The target was the probable transcription termination protein NusA from Archaea.

Target sequence: MAVKLETEQIRMIALFESLTGAHVLDCVIDDEHNRAIFVVKEGQIGLAIGKKGQNVRRVQEQLGMDVEVVEHSEDPEKFIRNALFPARVKSVRVTERGNKKVAIVDVPESERGRVIGKGGRNIKKARILARRHHGIDDIIVT

Starting minibinder sequence: MEVELDEEEARILVSMFKLQRPPDYRRRNAPLDDLLAAFEERFPDTSRATVRRAARLFRRMVAEQQ

Backbone model:
């Protein structure tokens, strides 16, 4: 599993792990939405967030930016569900269309706003992470 | 600088950045051989090639910080 990281991202990962004890697999800096997105080892989301969110808040204070945490999964469908959490989706399936891998996410009408997020921030997060971790070229919300 | 890292290399780099006191031999002009030896000693279960690449990257990343 290979990712492209800058020195800054590696330092941010080290900080996150020092403050939370969780094992971090990736860090994405999203300047558009002023946030850092951390992908943590499967099973460690609770440790990353901490009791009543205390760990995530500590990281936010140290970084001076919003922090979001996504639990990793080797299953691309589960990973996309994790990236879209807390939005609920009916199904996720990965398919090939030509030379591209595409995830089709079936969403109840009541959840579409959450899946997209304000200014598209939630679907952008899912698309970035799905490409980086599972080679998925696009996510289509139906 | 941006680098592509496999899981073991990323683990090594993250582990070294978590240390609160960098070893003196790694600041600025520390001899490369001493750095490589220290990394190999700290990560004995990881392949030599992986450890040595991580050590060279760590040295460069620390230099950027200064």
């Amino acid at each position: 599993m290979a990712v492209k990281l800058e020195t800054e991202q590696i330092r941010m990962i080290a900080l996150f792990e020092s403050l939370t004890g969780a094992h971090v697999l990736d860090c994405v800096i999203d300047d558009e939405h002023n946030r850092a997105i951390f992908v943590v080892k499967e099973g460690q989301i609770g440790l990353a967030i901490g009791k009543k969110g205390q760990n995530v808040r500590r990281v936010q204070e140290q970084l001076g930016m919003d922090v979001e945490v996504v639990e990793h999964s080797e299953d691309p469908e589960k990973f996309i569900r994790n990236a879209l959490f807390p939005a609920r989706v009916k199904s996720v399936r990965v398919t090939e269309r030509g030379n591209k891998k595409v995830a089709i996410v079936d969403v109840p009408e009541s959840e579409r706003g959450r899946v997209i997020g304000k200014g598209g921030r939630n679907i952008k997060k899912a698309r970035i992470l799905a490409r980086r971790h599972h080679g998925i070229d696009d996510i289509i919300v139906t | 600088m941006e680098v592509e890292l496999d899981e073991e290399e990323a683990r090594i780099l993250v582990s070294m950045f978590k240390l609160q006191r960098p070893p003196d031999y790694r600041r600025r002009n520390a001899p490369l051989d001493d750095l490589l030896a220290a990394f190999e000693e700290r990560f004995p279960d990881t392949s030599r090639a992986t450890v040595r690449r991580a050590a060279r990257l760590f040295r460069r990343m620390v230099a950027e910080q200064q």

All structures and outcomes here were computed, and statements about binding reflect the quality of a predicted interface, untested by experiment.

The first step changed binder asparagine 29 to aspartate and methionine 61 to arginine. Asn29 lay in a loop with no lasting target contact, while Met61, in helix 3, rested against target Thr7 and Ile10. The variant ranked far worse than the starting design, which remained the parent. No reliable binding pose emerged, possibly because a charge had been brought against nonpolar Ile10, although this step did not separate the two mutations.

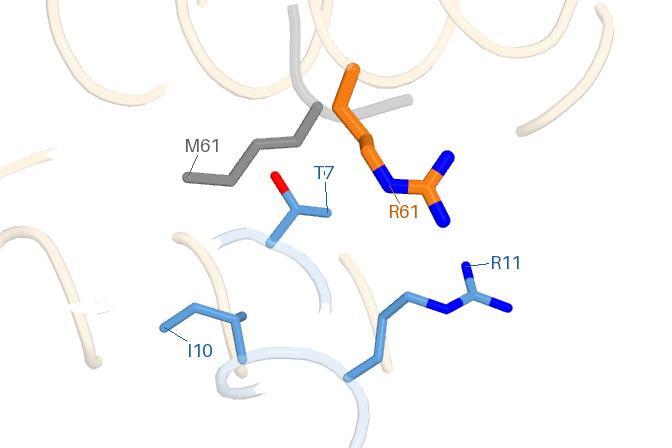
Methionine 61 to arginine near target Thr7, Ile10 and Arg11, with the old side chain gray, the new one orange and target residues blue. Each close-up shows one of several predicted models, with close polar atoms joined by dashes; a bond that most other predictions lack is treated as absent in the text.

In binder helix 3, glutamate 64 to leucine was paired with glutamine 65 to glycine. Glu64 had grazed target Thr7, and Gln65 had lain against target Arg11. Predicted affinity was lower, and the pair was dropped. Leu64 still only brushed Thr7, and Gly65 scarcely reached Arg11. Glycine may have cost both packing and helix stability.

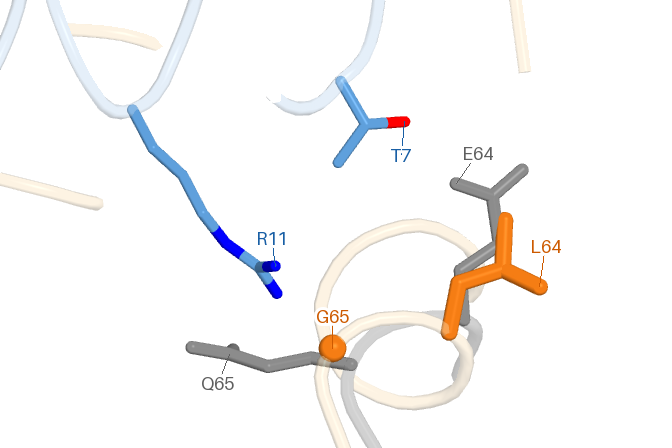
Glutamine 65 to glycine and glutamate 64 to leucine, beside target Thr7 and Arg11.

Next came aspartate 6 to tyrosine and phenylalanine 17 to aspartate. The binder's loop residue Asp6 had skimmed target Met1 and Ala2, whereas Phe17, in helix 1, had covered target Ile10 and Arg11. The mutations were predicted to weaken binding greatly and were discarded. The binder could not be placed with confidence. A plausible cause was the exchange of an aromatic ring for a small carboxylate, which is costly to bury against isoleucine.

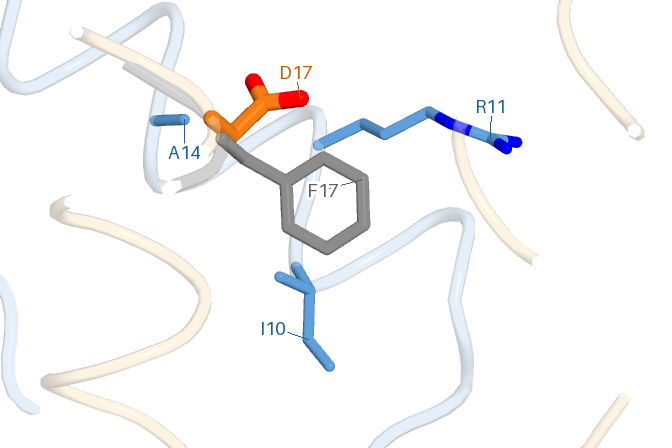
Phenylalanine 17 to aspartate, with target Ile10, Arg11 and Ala14.

Valine 62 to methionine altered a helix 3 position that had no persistent contact with the target. The ranking hardly moved, so the parent stayed. Met62 just reached target Arg11, while binder Met1 lost its backbone hydrogen bond to target Thr7. Such a glancing contact apparently offered little.

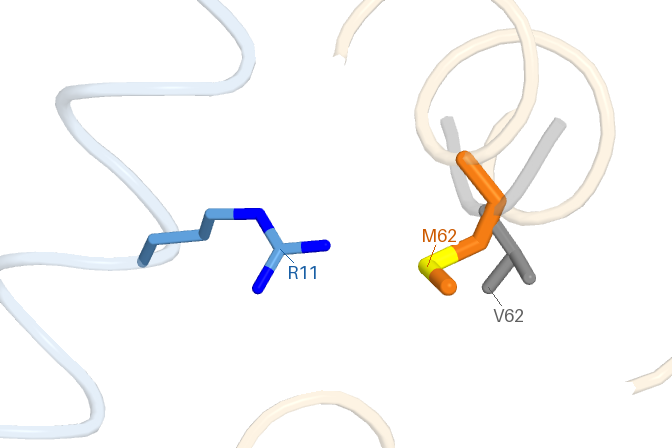
Valine 62 to methionine, beside target Arg11.

The following step combined glutamate 4 to aspartate, arginine 11 to lysine and lysine 18 to arginine. Glu4, on the binder's strand, had touched target Ala2 and Lys4. In helix 1, binder Arg11 had formed a salt bridge with target Glu17, packed against and hydrogen-bonded to target His23, and hydrogen-bonded to the backbone of target Val24. Binder Lys18 had lain on target Ala14 and also paired with Glu17. Predicted affinity was far lower, with no dependable pose, and the parent was retained. Every charge had been conserved, suggesting that reach and geometry mattered: lysine, for example, cannot reproduce the spread of hydrogen bonds made by arginine.

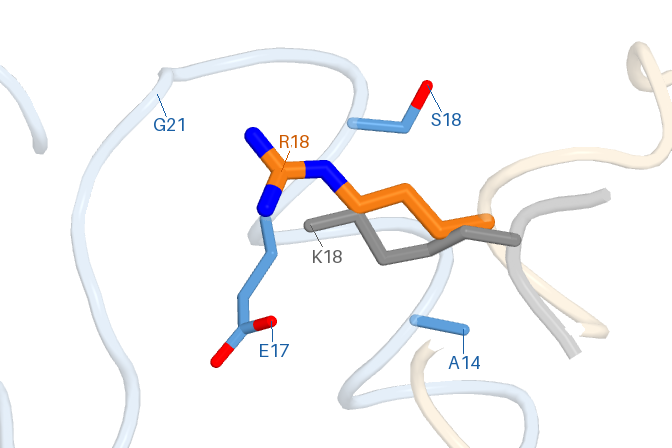
Lysine 18 to arginine, with target Ala14, Glu17 and Ser18.

Methionine 61 to arginine was then made alone, replacing the side chain that met target Thr7 and Ile10. It ranked far worse and was rejected. Again no credible complex formed, so this mutation was sufficient to explain the first step's result. The patch probably suited a flexible nonpolar chain much better than a charged one.

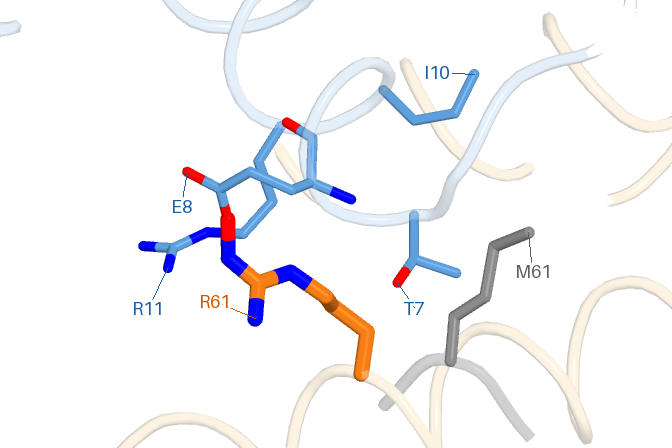
Methionine 61 to arginine, among target Thr7, Glu8, Ile10 and Arg11.

Proline 22 to arginine changed a binder loop residue with no regular target partner. Predicted affinity was higher, and the variant became the parent. Arg22 found no partner either, but neighboring binder Arg21 now leaned on target Leu15. Removing proline's backbone constraint may have let the end of helix 1 settle against the target.

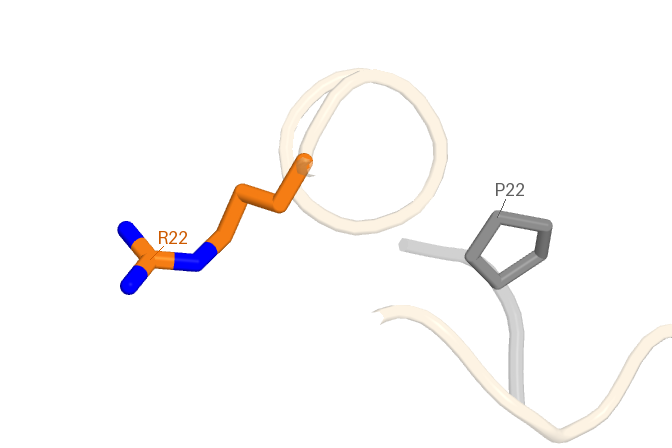
Proline 22 to arginine, with the old binder laid onto the new pose and no target residue near enough to draw.

Glutamate 2 to leucine, leucine 5 to methionine and arginine 11 to histidine were introduced together. On the binder's strand, Glu2 had touched target Lys4 and the like-charged Glu6, and Leu5 had shared a backbone hydrogen bond with target Val3. Binder Arg11 had engaged target Glu17, His23 and Val24. The combination ranked worse and was set aside. Leu2 packed against target Lys4 and Leu5, and Met5 kept the backbone bond and reached target Ile10, but His11 held no lasting contact. Nearby packing also shifted, with binder Val14 replacing Leu13 against Ile10. Losing the arginine's polar network probably outweighed any gain on the strand.

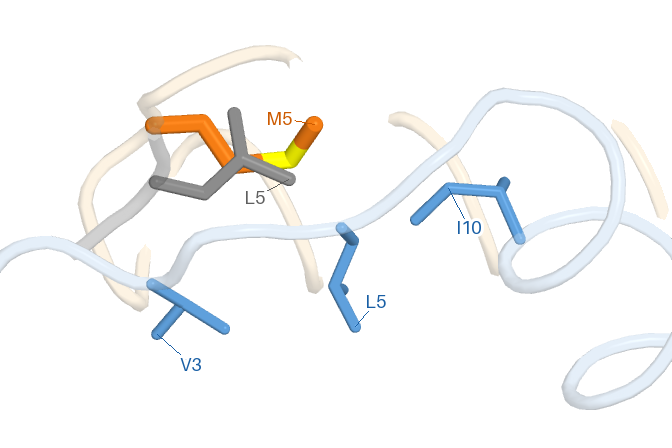
Leucine 5 to methionine, with target Val3, Leu5 and Ile10.

Another step in helix 3 changed arginine 59 to tyrosine and glutamine 65 to leucine. Arg59 had no sustained target contact, and Gln65 in this parent touched target Thr7 and Arg11. The pair was predicted to weaken binding and was not kept. Leu65 retained the same partners and Tyr59 acquired none, so the contacts did not explain the decline.

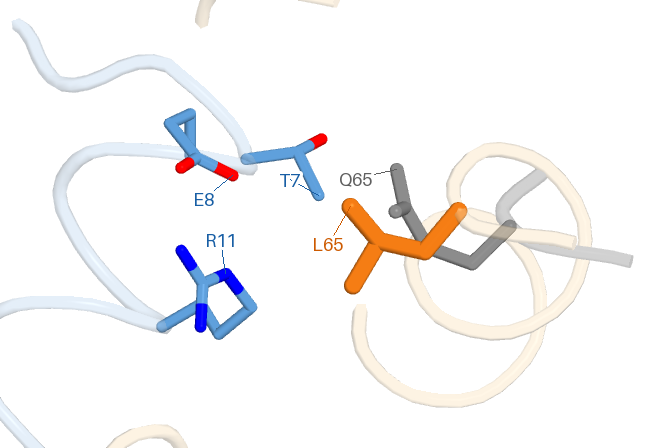
Glutamine 65 to leucine, near target Thr7, Glu8 and Arg11.

Proline 23 to alanine and alanine 30 to leucine, both at binder loop positions, accompanied alanine 38 to leucine in helix 2. None of the old residues had consistently met the target. Predicted affinity was lower, leaving the parent in place. The new residues also stayed off the interface, so any effect presumably ran through the binder's own conformation.

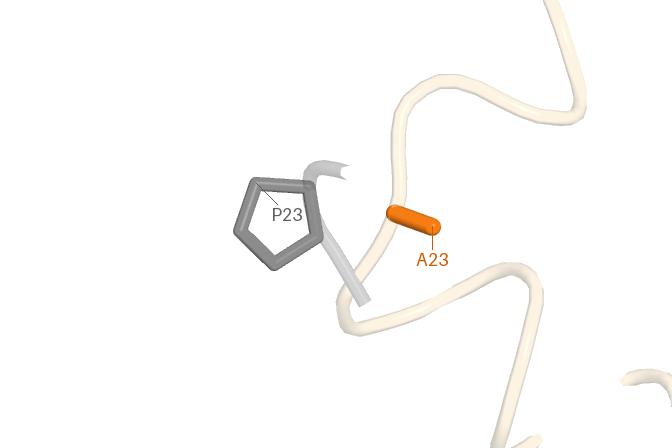
Proline 23 to alanine, with no target residue close enough to show.

The next variant carried glutamate 2 to isoleucine, valine 14 to alanine and methionine 61 to leucine. Glu2 had lain beside target Lys4 and Glu6, Val14 in helix 1 against target Ile13 and Ala14, and Met61 against target Thr7 and Ile10. It ranked far worse and was abandoned, having yielded no trustworthy pose. Shrinking one nonpolar contact while reshaping another may have loosened the interface, but no single mutation could be blamed.

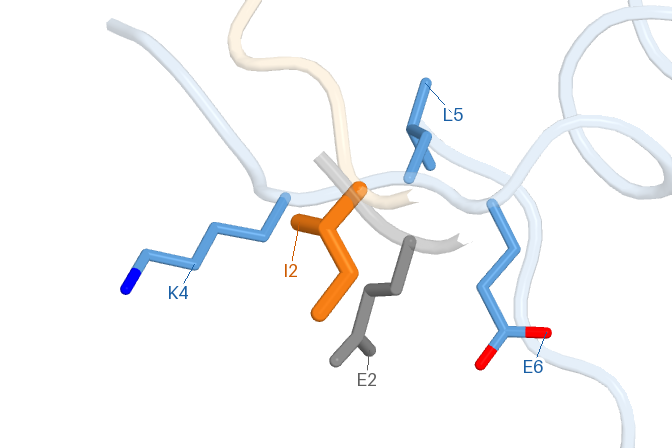
Glutamate 2 to isoleucine, alongside target Lys4, Leu5 and Glu6.

Valine 3 to leucine was tried with valine 14 to leucine and arginine 21 to phenylalanine. Binder Val3 had paired through its backbone with target Leu5, Val14 had sat on target Ile13 and Ala14, and Arg21 had met target Leu15. Predicted affinity fell sharply, and the parent stood. The pose became uncertain, perhaps because bulkier residues crowded a close fit. Both variants that altered Val14 fared badly, although each included other mutations.

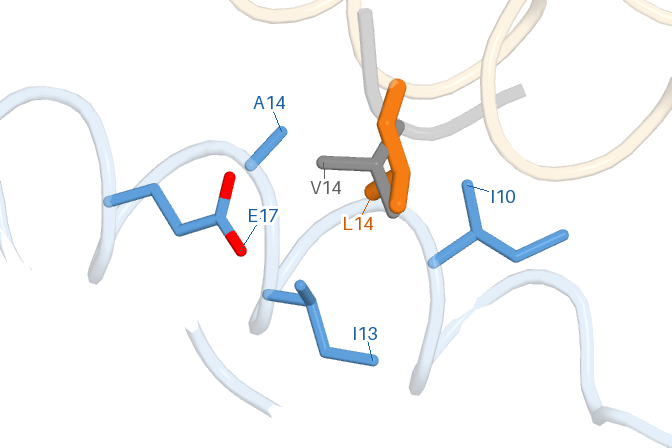
Valine 14 to leucine, facing target Ile10, Ile13, Ala14 and Glu17.

Glutamine 65 to leucine was then tested by itself, at the binder position touching target Thr7 and Arg11. It ranked about level with the parent and was not adopted. Leu65 kept those contacts, while binder Arg21 gained target Ser18 and Phe17 lost target Arg11. The earlier decline therefore seemed to involve arginine 59 to tyrosine, alone or in combination.

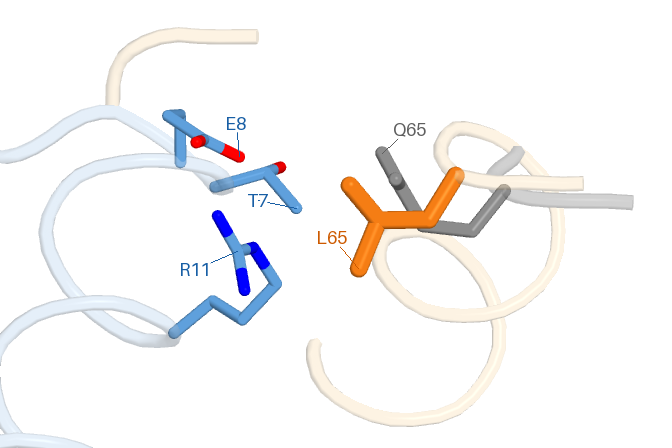
Glutamine 65 to leucine, shown with target Thr7, Glu8 and Arg11.

Glutamate 4 to lysine came with arginine 11 to tyrosine. Binder Glu4 had contacted target Ala2 and Lys4, and binder Arg11 had bonded to target Glu17, His23 and Val24. The variant ranked worse and was dropped. The new lysine touched only Ala2, and Tyr11 had no stable partner, although binder Arg21 gained a hydrogen bond to target Gln62. As with histidine, the missing arginine network was the likeliest cost.

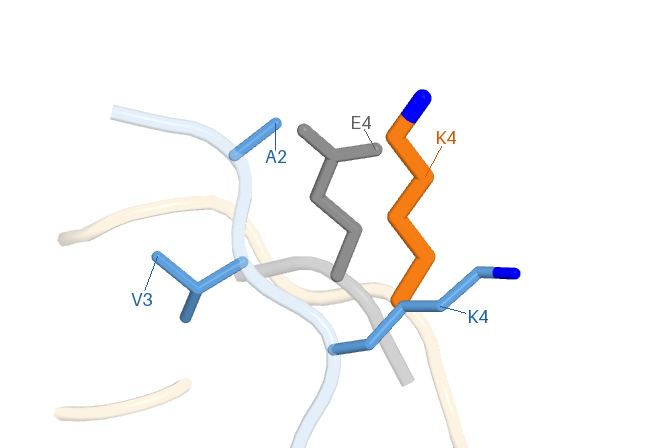
Glutamate 4 to lysine, opposite target Ala2, Val3 and Lys4.

Glutamate 4 to leucine, made singly, replaced the same strand residue lying over target Ala2 and Lys4. Predicted affinity was essentially unchanged, and the parent was kept. Leu4 preserved those contacts and added target Val3, which suggested that this position did not need a negative charge.

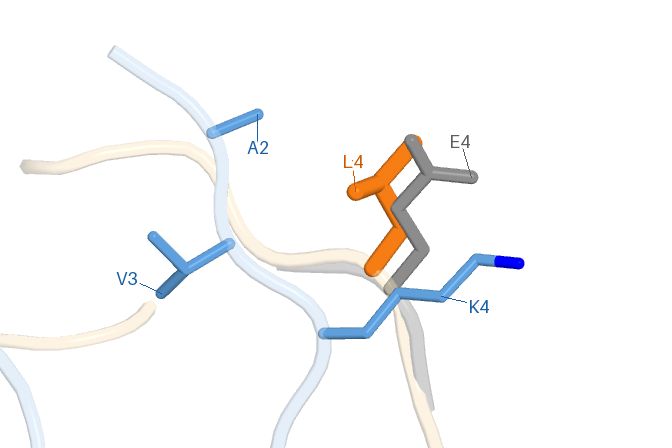
Glutamate 4 to leucine, opposite target Ala2, Val3 and Lys4.

Near the start of binder helix 1, glutamate 7 to arginine was combined with alanine 10 to leucine. In the parent, Glu7 only brushed target Met1, and Ala10 made no firm target contact. The pair was predicted to strengthen binding and was carried forward. Arg7 lay along target Leu25, hydrogen-bonded to His72 and formed a salt bridge with Glu74, while Leu10 packed against target Leu5 and Leu25. The longer side chains appeared to reach unused surface with matching chemistry, though their separate contributions were unknown.

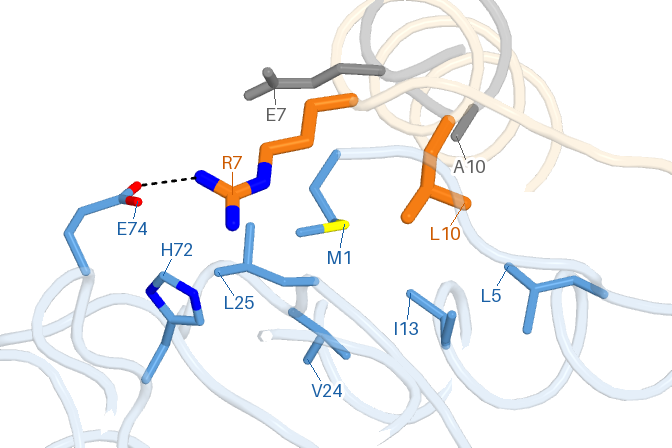
Glutamate 7 to arginine and alanine 10 to leucine, with target residues including Leu5, Leu25, His72 and Glu74.

On this new parent, where binder Gln65 touched target Arg11, glutamine 65 to leucine was repeated. The ranking was much the same, so glutamine stayed. Leu65 met target Thr7 and Arg11, but binder Met1 lost its backbone bond to Thr7 and Arg21 left target Leu15. Leucine and glutamine seemed to serve about equally here.

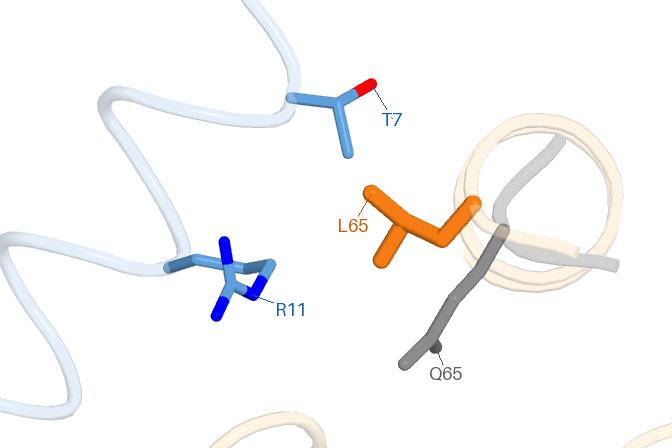
Glutamine 65 to leucine, next to target Thr7 and Arg11.

Methionine 16 to alanine, leucine 32 to phenylalanine and leucine 57 to isoleucine altered binder helices 1, 2 and 3, respectively. None of these positions had maintained contact with the target. The variant ranked better and became the parent. The replacements made no steady target contacts that could explain the gain, though they may have adjusted how the helices packed together.

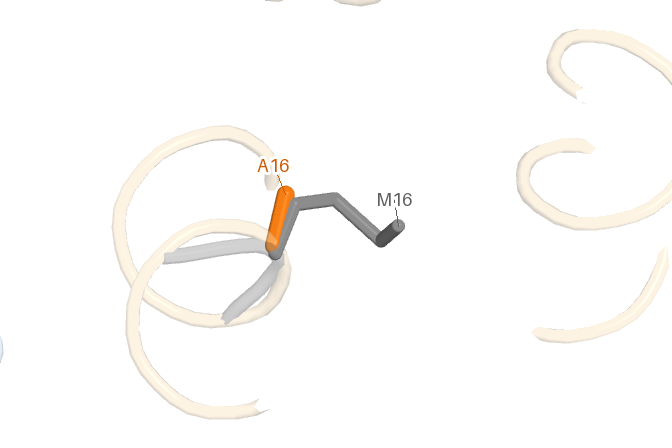
Methionine 16 to alanine, with no target residue within drawing range.

That variant was the best overall and ranked far better than the starting design, with a confidently predicted interface. It had accumulated Arg7, Leu10, Ala16, Arg22, Phe32 and Ile57.

Final sequence: MEVELDREELRILVSAFKLQRRPDYRRRNAPFDDLLAAFEERFPDTSRATVRRAARIFRRMVAEQQ

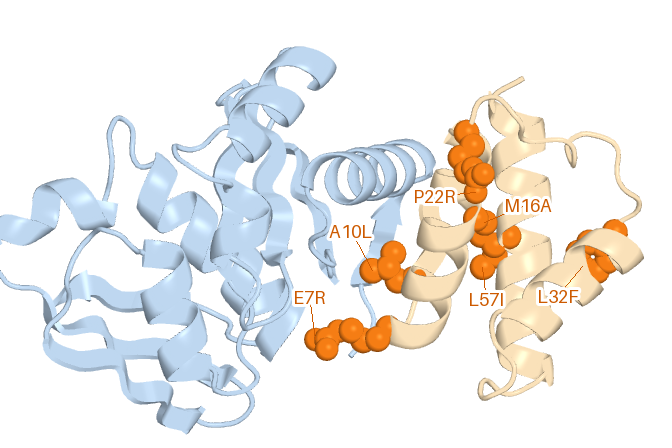
The whole final complex, with the target pale blue, the binder pale orange and side chains that differ from the start as orange spheres.

The predictions favored a binder whose residues 1, 3 and 5 paired through the backbone with target Thr7, Leu5 and Val3. Beside that strand, they favored nonpolar side chains at binder positions 13, 14, 17 and 61, covering the target helix around Ile10, Ile13 and Ala14. The best design kept a compact valine at 14, an aromatic ring at 17 and methionine at 61, and added leucine at 10 to reach target Leu5 and Leu25.

Long, positively charged binder residues were favored around this core: Arg11 and Lys18 for target Glu17, Arg7 for target His72 and Glu74, and Arg21 against target Leu15. Binder positions 4 and 65 tolerated leucine without benefit, while changes off the interface, such as replacing Pro22, could help or hurt. The clearest thing to avoid was arginine at binder position 61. On evidence from combined mutations only, the predictions also disfavored replacing binder Arg11, resizing Val14, or placing aspartate at 17 or glycine at 65.